The starting design was a 68-residue helical minibinder, modelled with its second and third helices lying against a helical face of the bacterial heterocyst frequency control protein PatD.

Target sequence: MLPTLHQNAYQKLLTLLRGLREQLDSPNSRVTVIQEKFQQIQQVFQEEVMLLESDELEGTFASHFQSMQTEMHRALRLLGTDILFLRSSKQAATSEQRLAAIRDRVDNSIGFCQAILTFESE

Starting binder: MSTLEEFRRRLERLRERAGEMSIEEVLDEMSQIAVEIVESDDDLSDDDLDELRRAVEELDDDFFRRYV

Folding the sequences together gives this model.
């Protein structure tokens, strides 16, 4: 059901999000590495995911796809903001709290990718 | 006016104007405000930054819910 172009784009995004998620669990994770991995995610989203059209999809699935893509766009905006504020953390406790929030938001983003890919999986 | 109060007012003005703006205009302005907050971090405590981060997130949430 989900076209190959759509599947490839969301699978690539999912792979990058999982890579970021693993980086966030790494001891002594550096903010610059987190930022670099997020930049790769932003690039794929902007160049491949945002270009995907829903009008070539089946009716009810097209509606679900549009909704999930909108949620994904919002999740990535907020993730970018969270990573930006992580850079400005002045205390270790603040850094840990912001990292936890970032992990939660990355998990949420992975969930949106999985929902799109699973809905199409036969 | 303190730096924190200045950003509070910018976010409030954006909230008041958002209904008259395109989606792209609102998102661009929210992004610009977030960058400027971080660039002003010398004048903001960690608690101030947490307040402003939550305010940005809440504005995005409120805006998104109106257009879903």
């Amino acid at each position: 059901m989900l076209p190959t172009l759509h599947q490839n784009a969301y699978q690539k995004l999912l792979t990058l999000l999982r890579g970021l998620r693993e980086q966030l669990d790494s001891p002594n994770s550096r903010v610059t590495v987190i930022q670099e991995k997020f930049q790769q995610i932003q690039q794929v989203f902007q160049e491949e995911v945002m270009l995907l059209e829903s009008d070539e999809l089946e009716g009810t699935f097209a509606s679900h796809f549009q909704s999930m893509q909108t949620e994904m766009h919002r999740a990535l905006r907020l993730l970018g903001t969270d990573i930006l504020f992580l850079r400005s953390s002045k205390q270790a406790a603040t850094s840990e709290q912001r990292l936890a929030a970032i992990r939660d938001r990355v998990d949420n983003s992975i969930g949106f990718c999985q929902a799109i890919l699973t809905f199409e999986s036969e | 006016m303190s730096t924190l109060e200045e950003f509070r007012r910018r976010l409030e003005r954006l909230r008041e104007r958002a209904g008259e703006m395109s989606i792209e205009e609102v998102l661009d302005e929210m992004s610009q405000i977030a960058v400027e907050i971080v660039e002003s971090d010398d004048d903001l405590s960690d608690d101030d930054l947490d307040e402003l981060r939550r305010a940005v997130e809440e504005l995005d949430d409120d805006f998104f819910r109106r257009y879903v």

The binder's I37, V38 and L49 gathered around the target's F85, in a hydrophobic patch that included L84. Along helix 3, the binder's acidic D50, E57, D60 and D61 paired with the target's arginines, while R53 paired with the target's D82. Near the turn between the helices, the binder's L44 and D46 hydrogen-bonded to the target around K90.

All structures and effects on binding described here were computed, not measured. Each trial applied substitutions to the running best, initially the starting design.

## Trial 1: L27E and L49Y

L27E with L49Y was predicted to be deleterious. E27 gained a salt bridge to the target's R77 and a hydrogen bond to H73. However, Y49 lost leucine's contact with the target's F85, and the binder's D41 let go of S88. Those losses may have outweighed the polar gains.

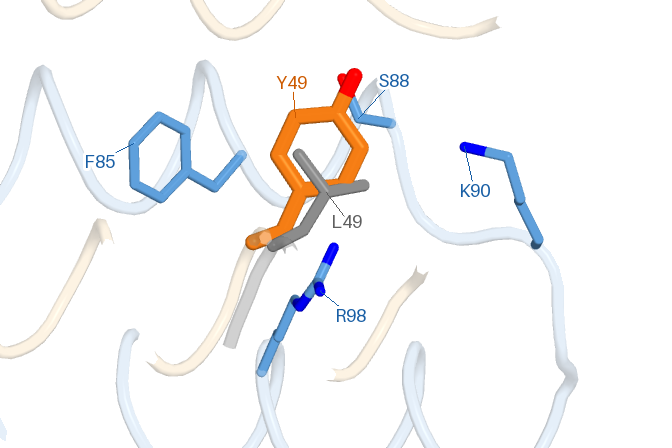
L49Y near the target's F85, S88, K90 and R98, with the old side chain gray, the new one orange and target residues blue. Throughout, dashed lines are the polar contacts of just the one model drawn; the text goes by what most predictions agree on, which may be fewer bonds.

## Trial 2: I37R and D50E

With I37R and D50E, predicted affinity fell. The first put a charge where isoleucine had rested against the target's F85, and the second lengthened the acid paired with R98. The variant could not be placed reliably, so disrupted hydrophobic packing is only a plausible explanation.

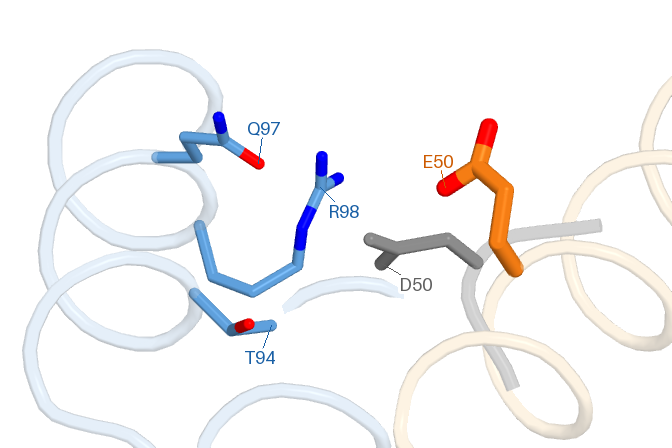
D50E beside the target's T94, Q97 and R98.

## Trial 3: D50Y, D61E and F64A

Together, D50Y, D61E and F64A were predicted to diminish binding sharply. No dependable complex emerged, but tyrosine could not keep D50's salt bridge to the target's R98. The other substitutions altered partners of the target's R74, lengthening an acid and removing an aromatic ring.

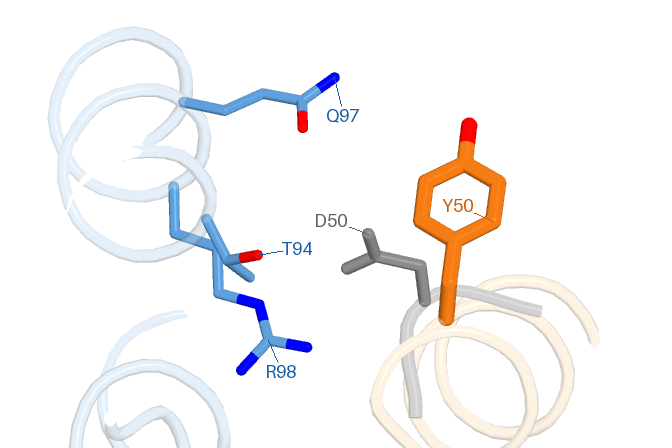
D50Y with the target's T94, Q97 and R98.

## Trial 4: L44I and R53K

The variant carrying L44I and R53K was predicted to bind worse. L44 had bonded to the target's K90 through its backbone, and R53 had met D82 and F85. Both substitutions were chemically conservative, and with the binding geometry uncertain, the contacts offered no explanation.

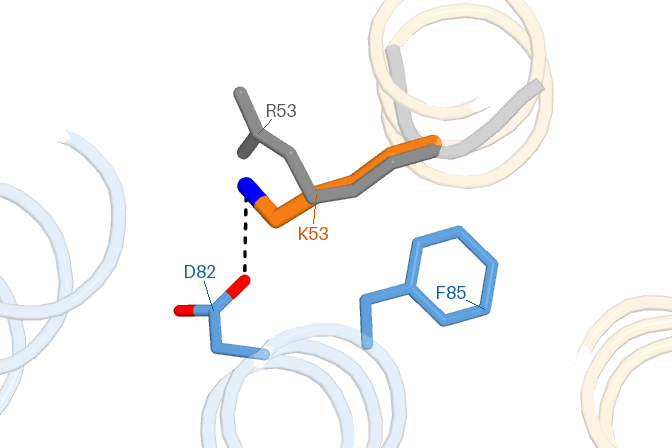
R53K next to the target's D82 and F85.

## Trial 5: L27R and I37K

L27R and I37K were predicted to be very harmful. Positive charges replaced hydrophobic side chains that had touched the target's R77 and F85, respectively. Repulsion from this arginine-rich face and poorer packing were both plausible, though there was no trustworthy structure to check.

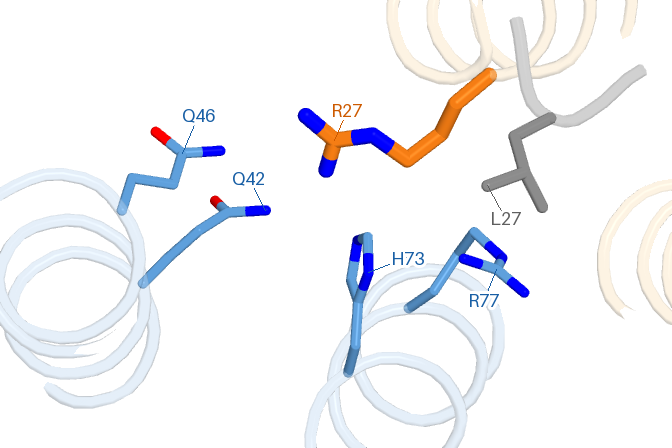
L27R among the target's Q42, Q46, H73 and R77.

## Trial 6: L27D and E57D

Combining L27D with E57D lowered predicted affinity and left the binder's placement unclear. An acid at position 27 might have complemented the target's R77, but it sacrificed leucine's packing surface. The shorter D57 may also have struggled to reach the target's R105.

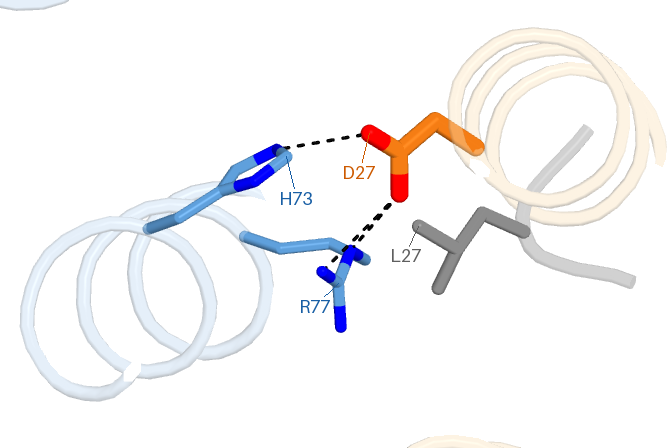
L27D near the target's H73 and R77.

## Trial 7: D46R, L49F and D50E

D46R, L49F and D50E were predicted to be deleterious as a set. F49 kept contact with the target's F85 and S88, and E50 retained the R98 salt bridge while adding a hydrogen bond to Q91. R46, though, only grazed the target, giving up aspartate's hydrogen bonds to K90, Q91 and T94. That loss may have contributed, as may the added positive charge or the bulk at position 49.

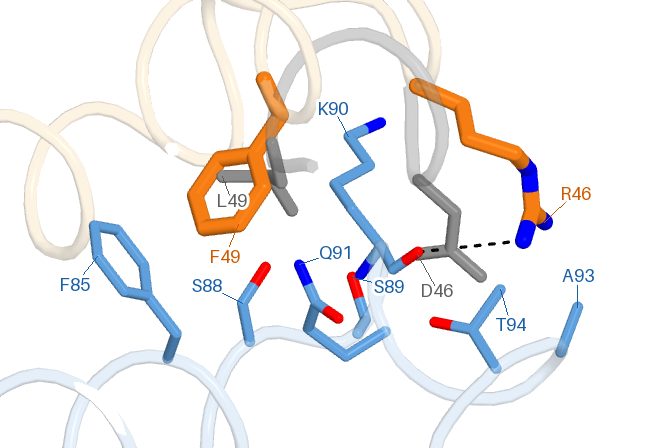
D46R and L49F with target residues including F85, S88, K90, Q91 and T94.

## Trial 8: D46P and F64E

Predicted affinity fell with D46P and F64E. Proline lacked the carboxylate and backbone NH that aspartate could use for hydrogen bonding, while glutamate replaced the ring lying against the target's R74. The modelled complex was too uncertain to show which mattered.

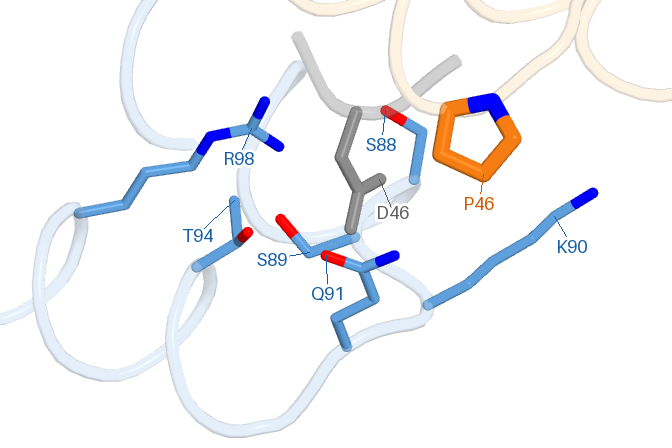
D46P near the target's K90, Q91, T94 and R98.

## Trial 9: L44D and D61L

L44D paired with D61L was predicted to diminish binding. Leucine could not preserve D61's salt bridge to the target's R74, whereas the backbone bond from position 44 to K90 could in principle survive. The lost charge pair was a reasonable suspect, but no reliable arrangement was found.

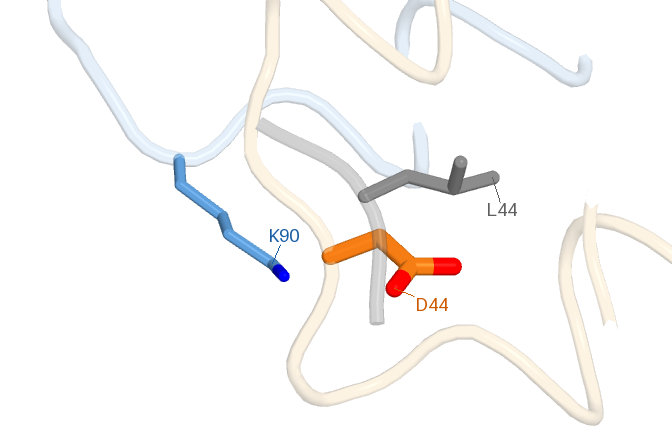
L44D beside the target's K90.

## Trial 10: L49V and R53K

L49V with R53K was predicted to be beneficial, and this variant became the running best. V49 stayed against the target's F85 and touched R98 in place of S88. K53 kept the D82 salt bridge and F85 contact without arginine's close approach to the positively charged R98.

Relief of that repulsion may have helped. Yet R53K had also appeared in trial 4, so the accompanying substitution evidently mattered.

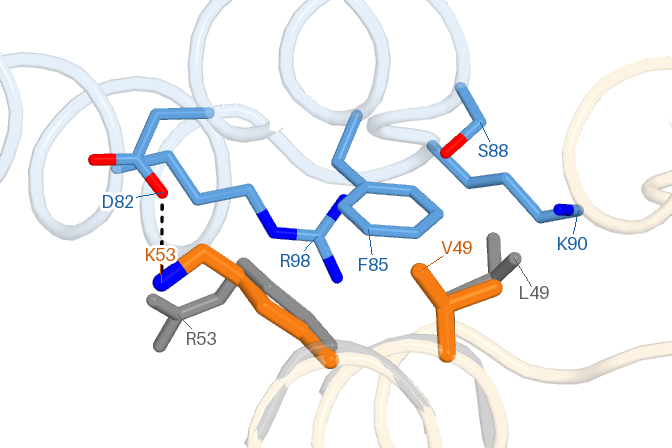
L49V and R53K with the target's D82, F85, S88, K90 and R98.

## Trial 11: I37T, D46L and D60S

With I37T, D46L and D60S, the design was predicted to bind far worse. The substitutions shrank a hydrophobic partner of the target's F85, removed the carboxylate near T94, and took away the charge paired with R74 and R77. The new contacts were uncertain, and these effects could not be separated.

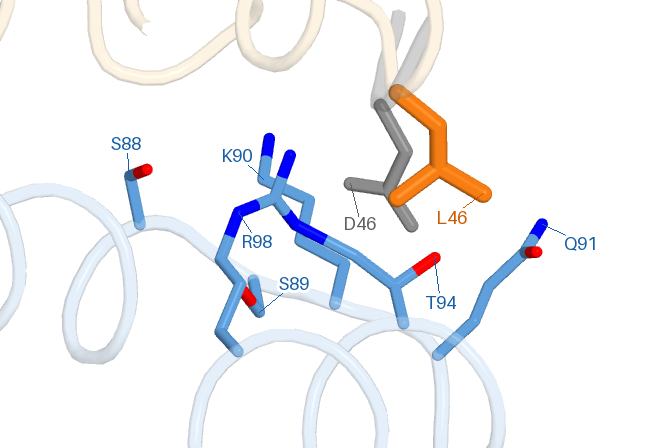
D46L near the target's S89, K90, Q91, T94 and R98.

## Trial 12: A34I, L44F and D60G

A34I, L44F and D60G were predicted to be strongly deleterious. I34 packed against the target's L84 and F85, which alanine had only brushed, and F44 kept the backbone bond to K90. But G60 lost the R74 and R77 salt bridges and the L78 contact, and the binder's E57 parted from R105. Glycine may have both stripped this patch and destabilized helix 3.

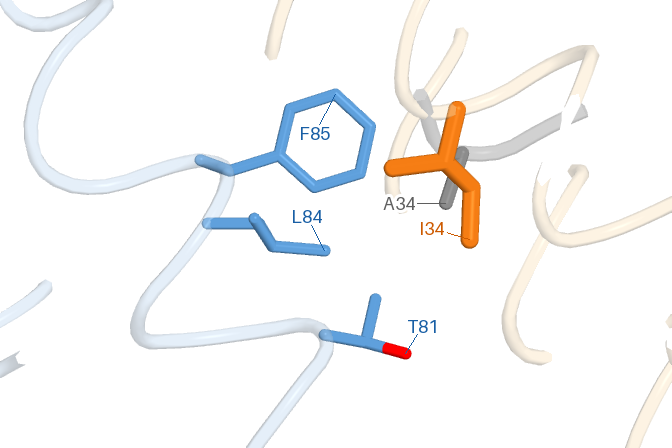
A34I facing the target's T81, L84 and F85.

## Trial 13: L27M, E57R and F64R

Introducing L27M, E57R and F64R was predicted to be harmful. M27 touched the target's R74 as well as R77, and R64 found a salt bridge with E71. However, R64 also sat near the target's R74, and R57 turned an attraction to R105 into a like-charge encounter. Repulsion probably outweighed the gains.

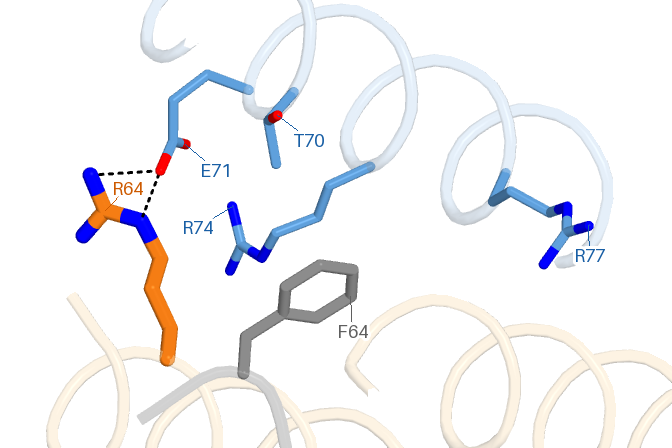
F64R among the target's T70, E71, R74 and R77.

## Trial 14: S45T and R65E

S45T and R65E were predicted to be roughly neutral and were not carried forward. Neither position had a consistent target contact before or after, which may explain why even a charge reversal made little difference.

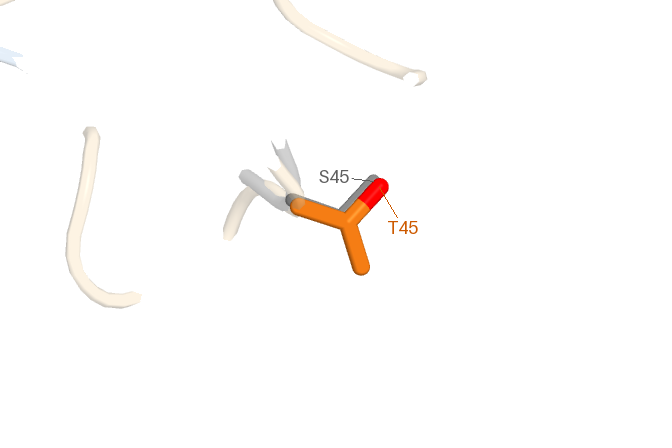
S45T, with no target residue close enough to be drawn.

## Trial 15: V49I, E57T and D60T

V49I, E57T and D60T were predicted to boost binding, and all three entered the running best. I49 added contact with the target's S88 while keeping F85 and R98. Both threonines lay against the target's L78, and the binder's S31 and D41 gained hydrogen bonds to R77 and S88, respectively.

The salt bridges from positions 57 and 60 disappeared, but so did E57's proximity to the target's acidic D82. Threonine's methyl group may have suited L78, offering packing that serine and glycine at position 60 could not, although no substitution was tested alone.

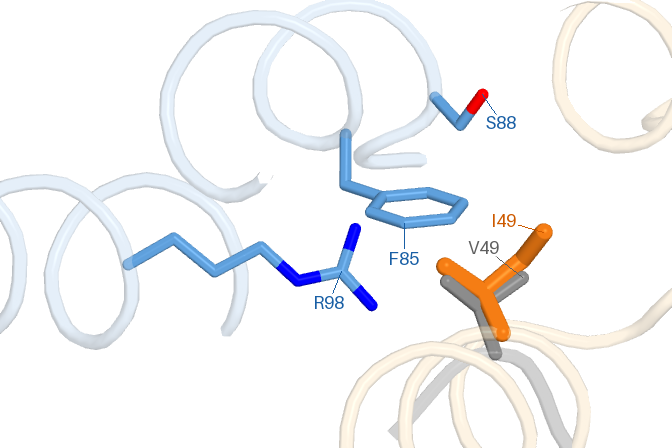
V49I beside the target's F85, S88 and R98.

## Trial 16: L44M and D46W

With L44M and D46W, predicted affinity rose, and the pair joined the running best. M44 had no persistent target contact, and W46 merely skimmed the target's R98, abandoning the hydrogen bonds around K90, Q91 and T94. The binder's V35 gained contact with L84, while A34 and I49 lost some packing. These contacts did not explain the improvement, though they suggested that D46's hydrogen bonds were dispensable here.

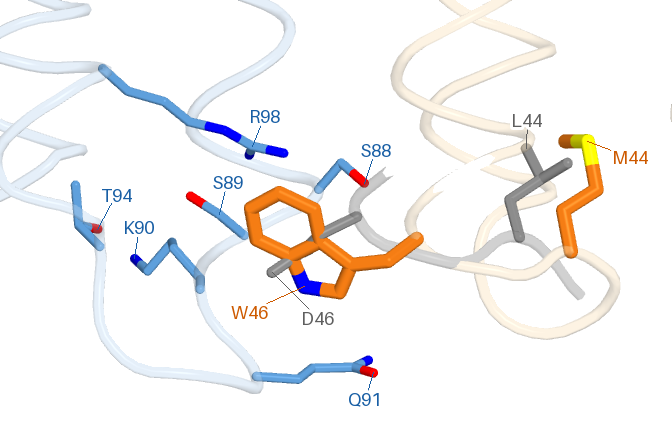
D46W and L44M with target residues including K90, Q91, T94 and R98.

## Trial 17: V38Y, D42H and K53Q

V38Y, D42H and K53Q brought a steep fall in predicted affinity, with no convincing placement on the target. V38 had nestled among the target's L84, F85, R87 and S88, where tyrosine may have been too large. Glutamine removed the charge K53 had offered to D82, while the binder's D42 had no lasting contact to lose.

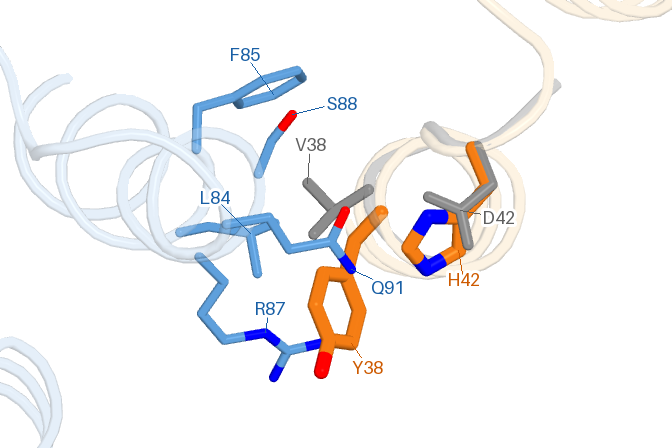
V38Y and D42H, laid onto the earlier design's pose, near the target's L84, F85, R87, S88 and Q91.

## Trial 18: V38A and E39N

The design with V38A and E39N was predicted to bind much worse. E39 had only a glancing contact with the target's R87, so the loss of valine's packing around L84 and F85 seemed the likelier cause. The variant's own geometry remained unresolved.

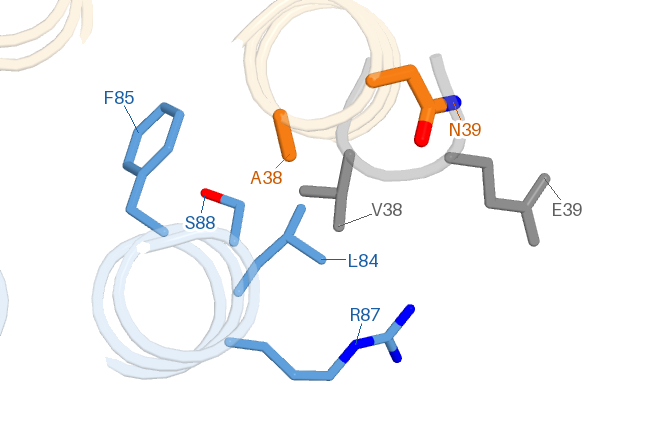
V38A and E39N beside the target's L84, F85, R87 and S88.

## The resulting design

The overall best came from trial 16 and was predicted to bind far better than the start, with a confidently modelled interface. It carried L44M, D46W, L49I, R53K, E57T and D60T.

Final binder: MSTLEEFRRRLERLRERAGEMSIEEVLDEMSQIAVEIVESDDDMSWDDIDELKRAVTELTDDFFRRYV

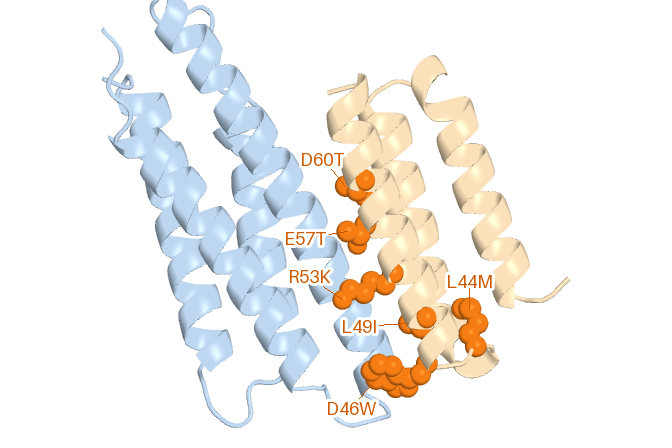
The whole final complex, with the target pale blue, the binder pale orange and side chains that differ from the start as orange spheres.

## What PatD wants from a binder

Because substitutions always came in groups, preferences at single positions are inferences. The predictions favored compact, branched hydrophobic side chains around the target's L84 and F85, supplied by the binder's V35, I37, V38 and I49. Beside that patch, they favored a binder with K53 pairing with the target's D82, and D41 hydrogen-bonding to S88.

Farther along, the preferred design had threonines at 57 and 60, with T60 against the target's L78. It met the target's R74 and R77 through a mix of packing from L27 and F64, a hydrogen bond from S31 and a salt bridge from D61. M44 and W46 were favored as a pair, for no evident structural reason.

The predictions argued against combinations that put charged or polar residues at binder position 37, shrank or greatly enlarged V38, or placed an aromatic ring at 49. They also disfavored those that removed the charge at 53 or 61, put glycine or serine at 60, replaced L27 or F64, or aimed new positive charges at the target's arginines.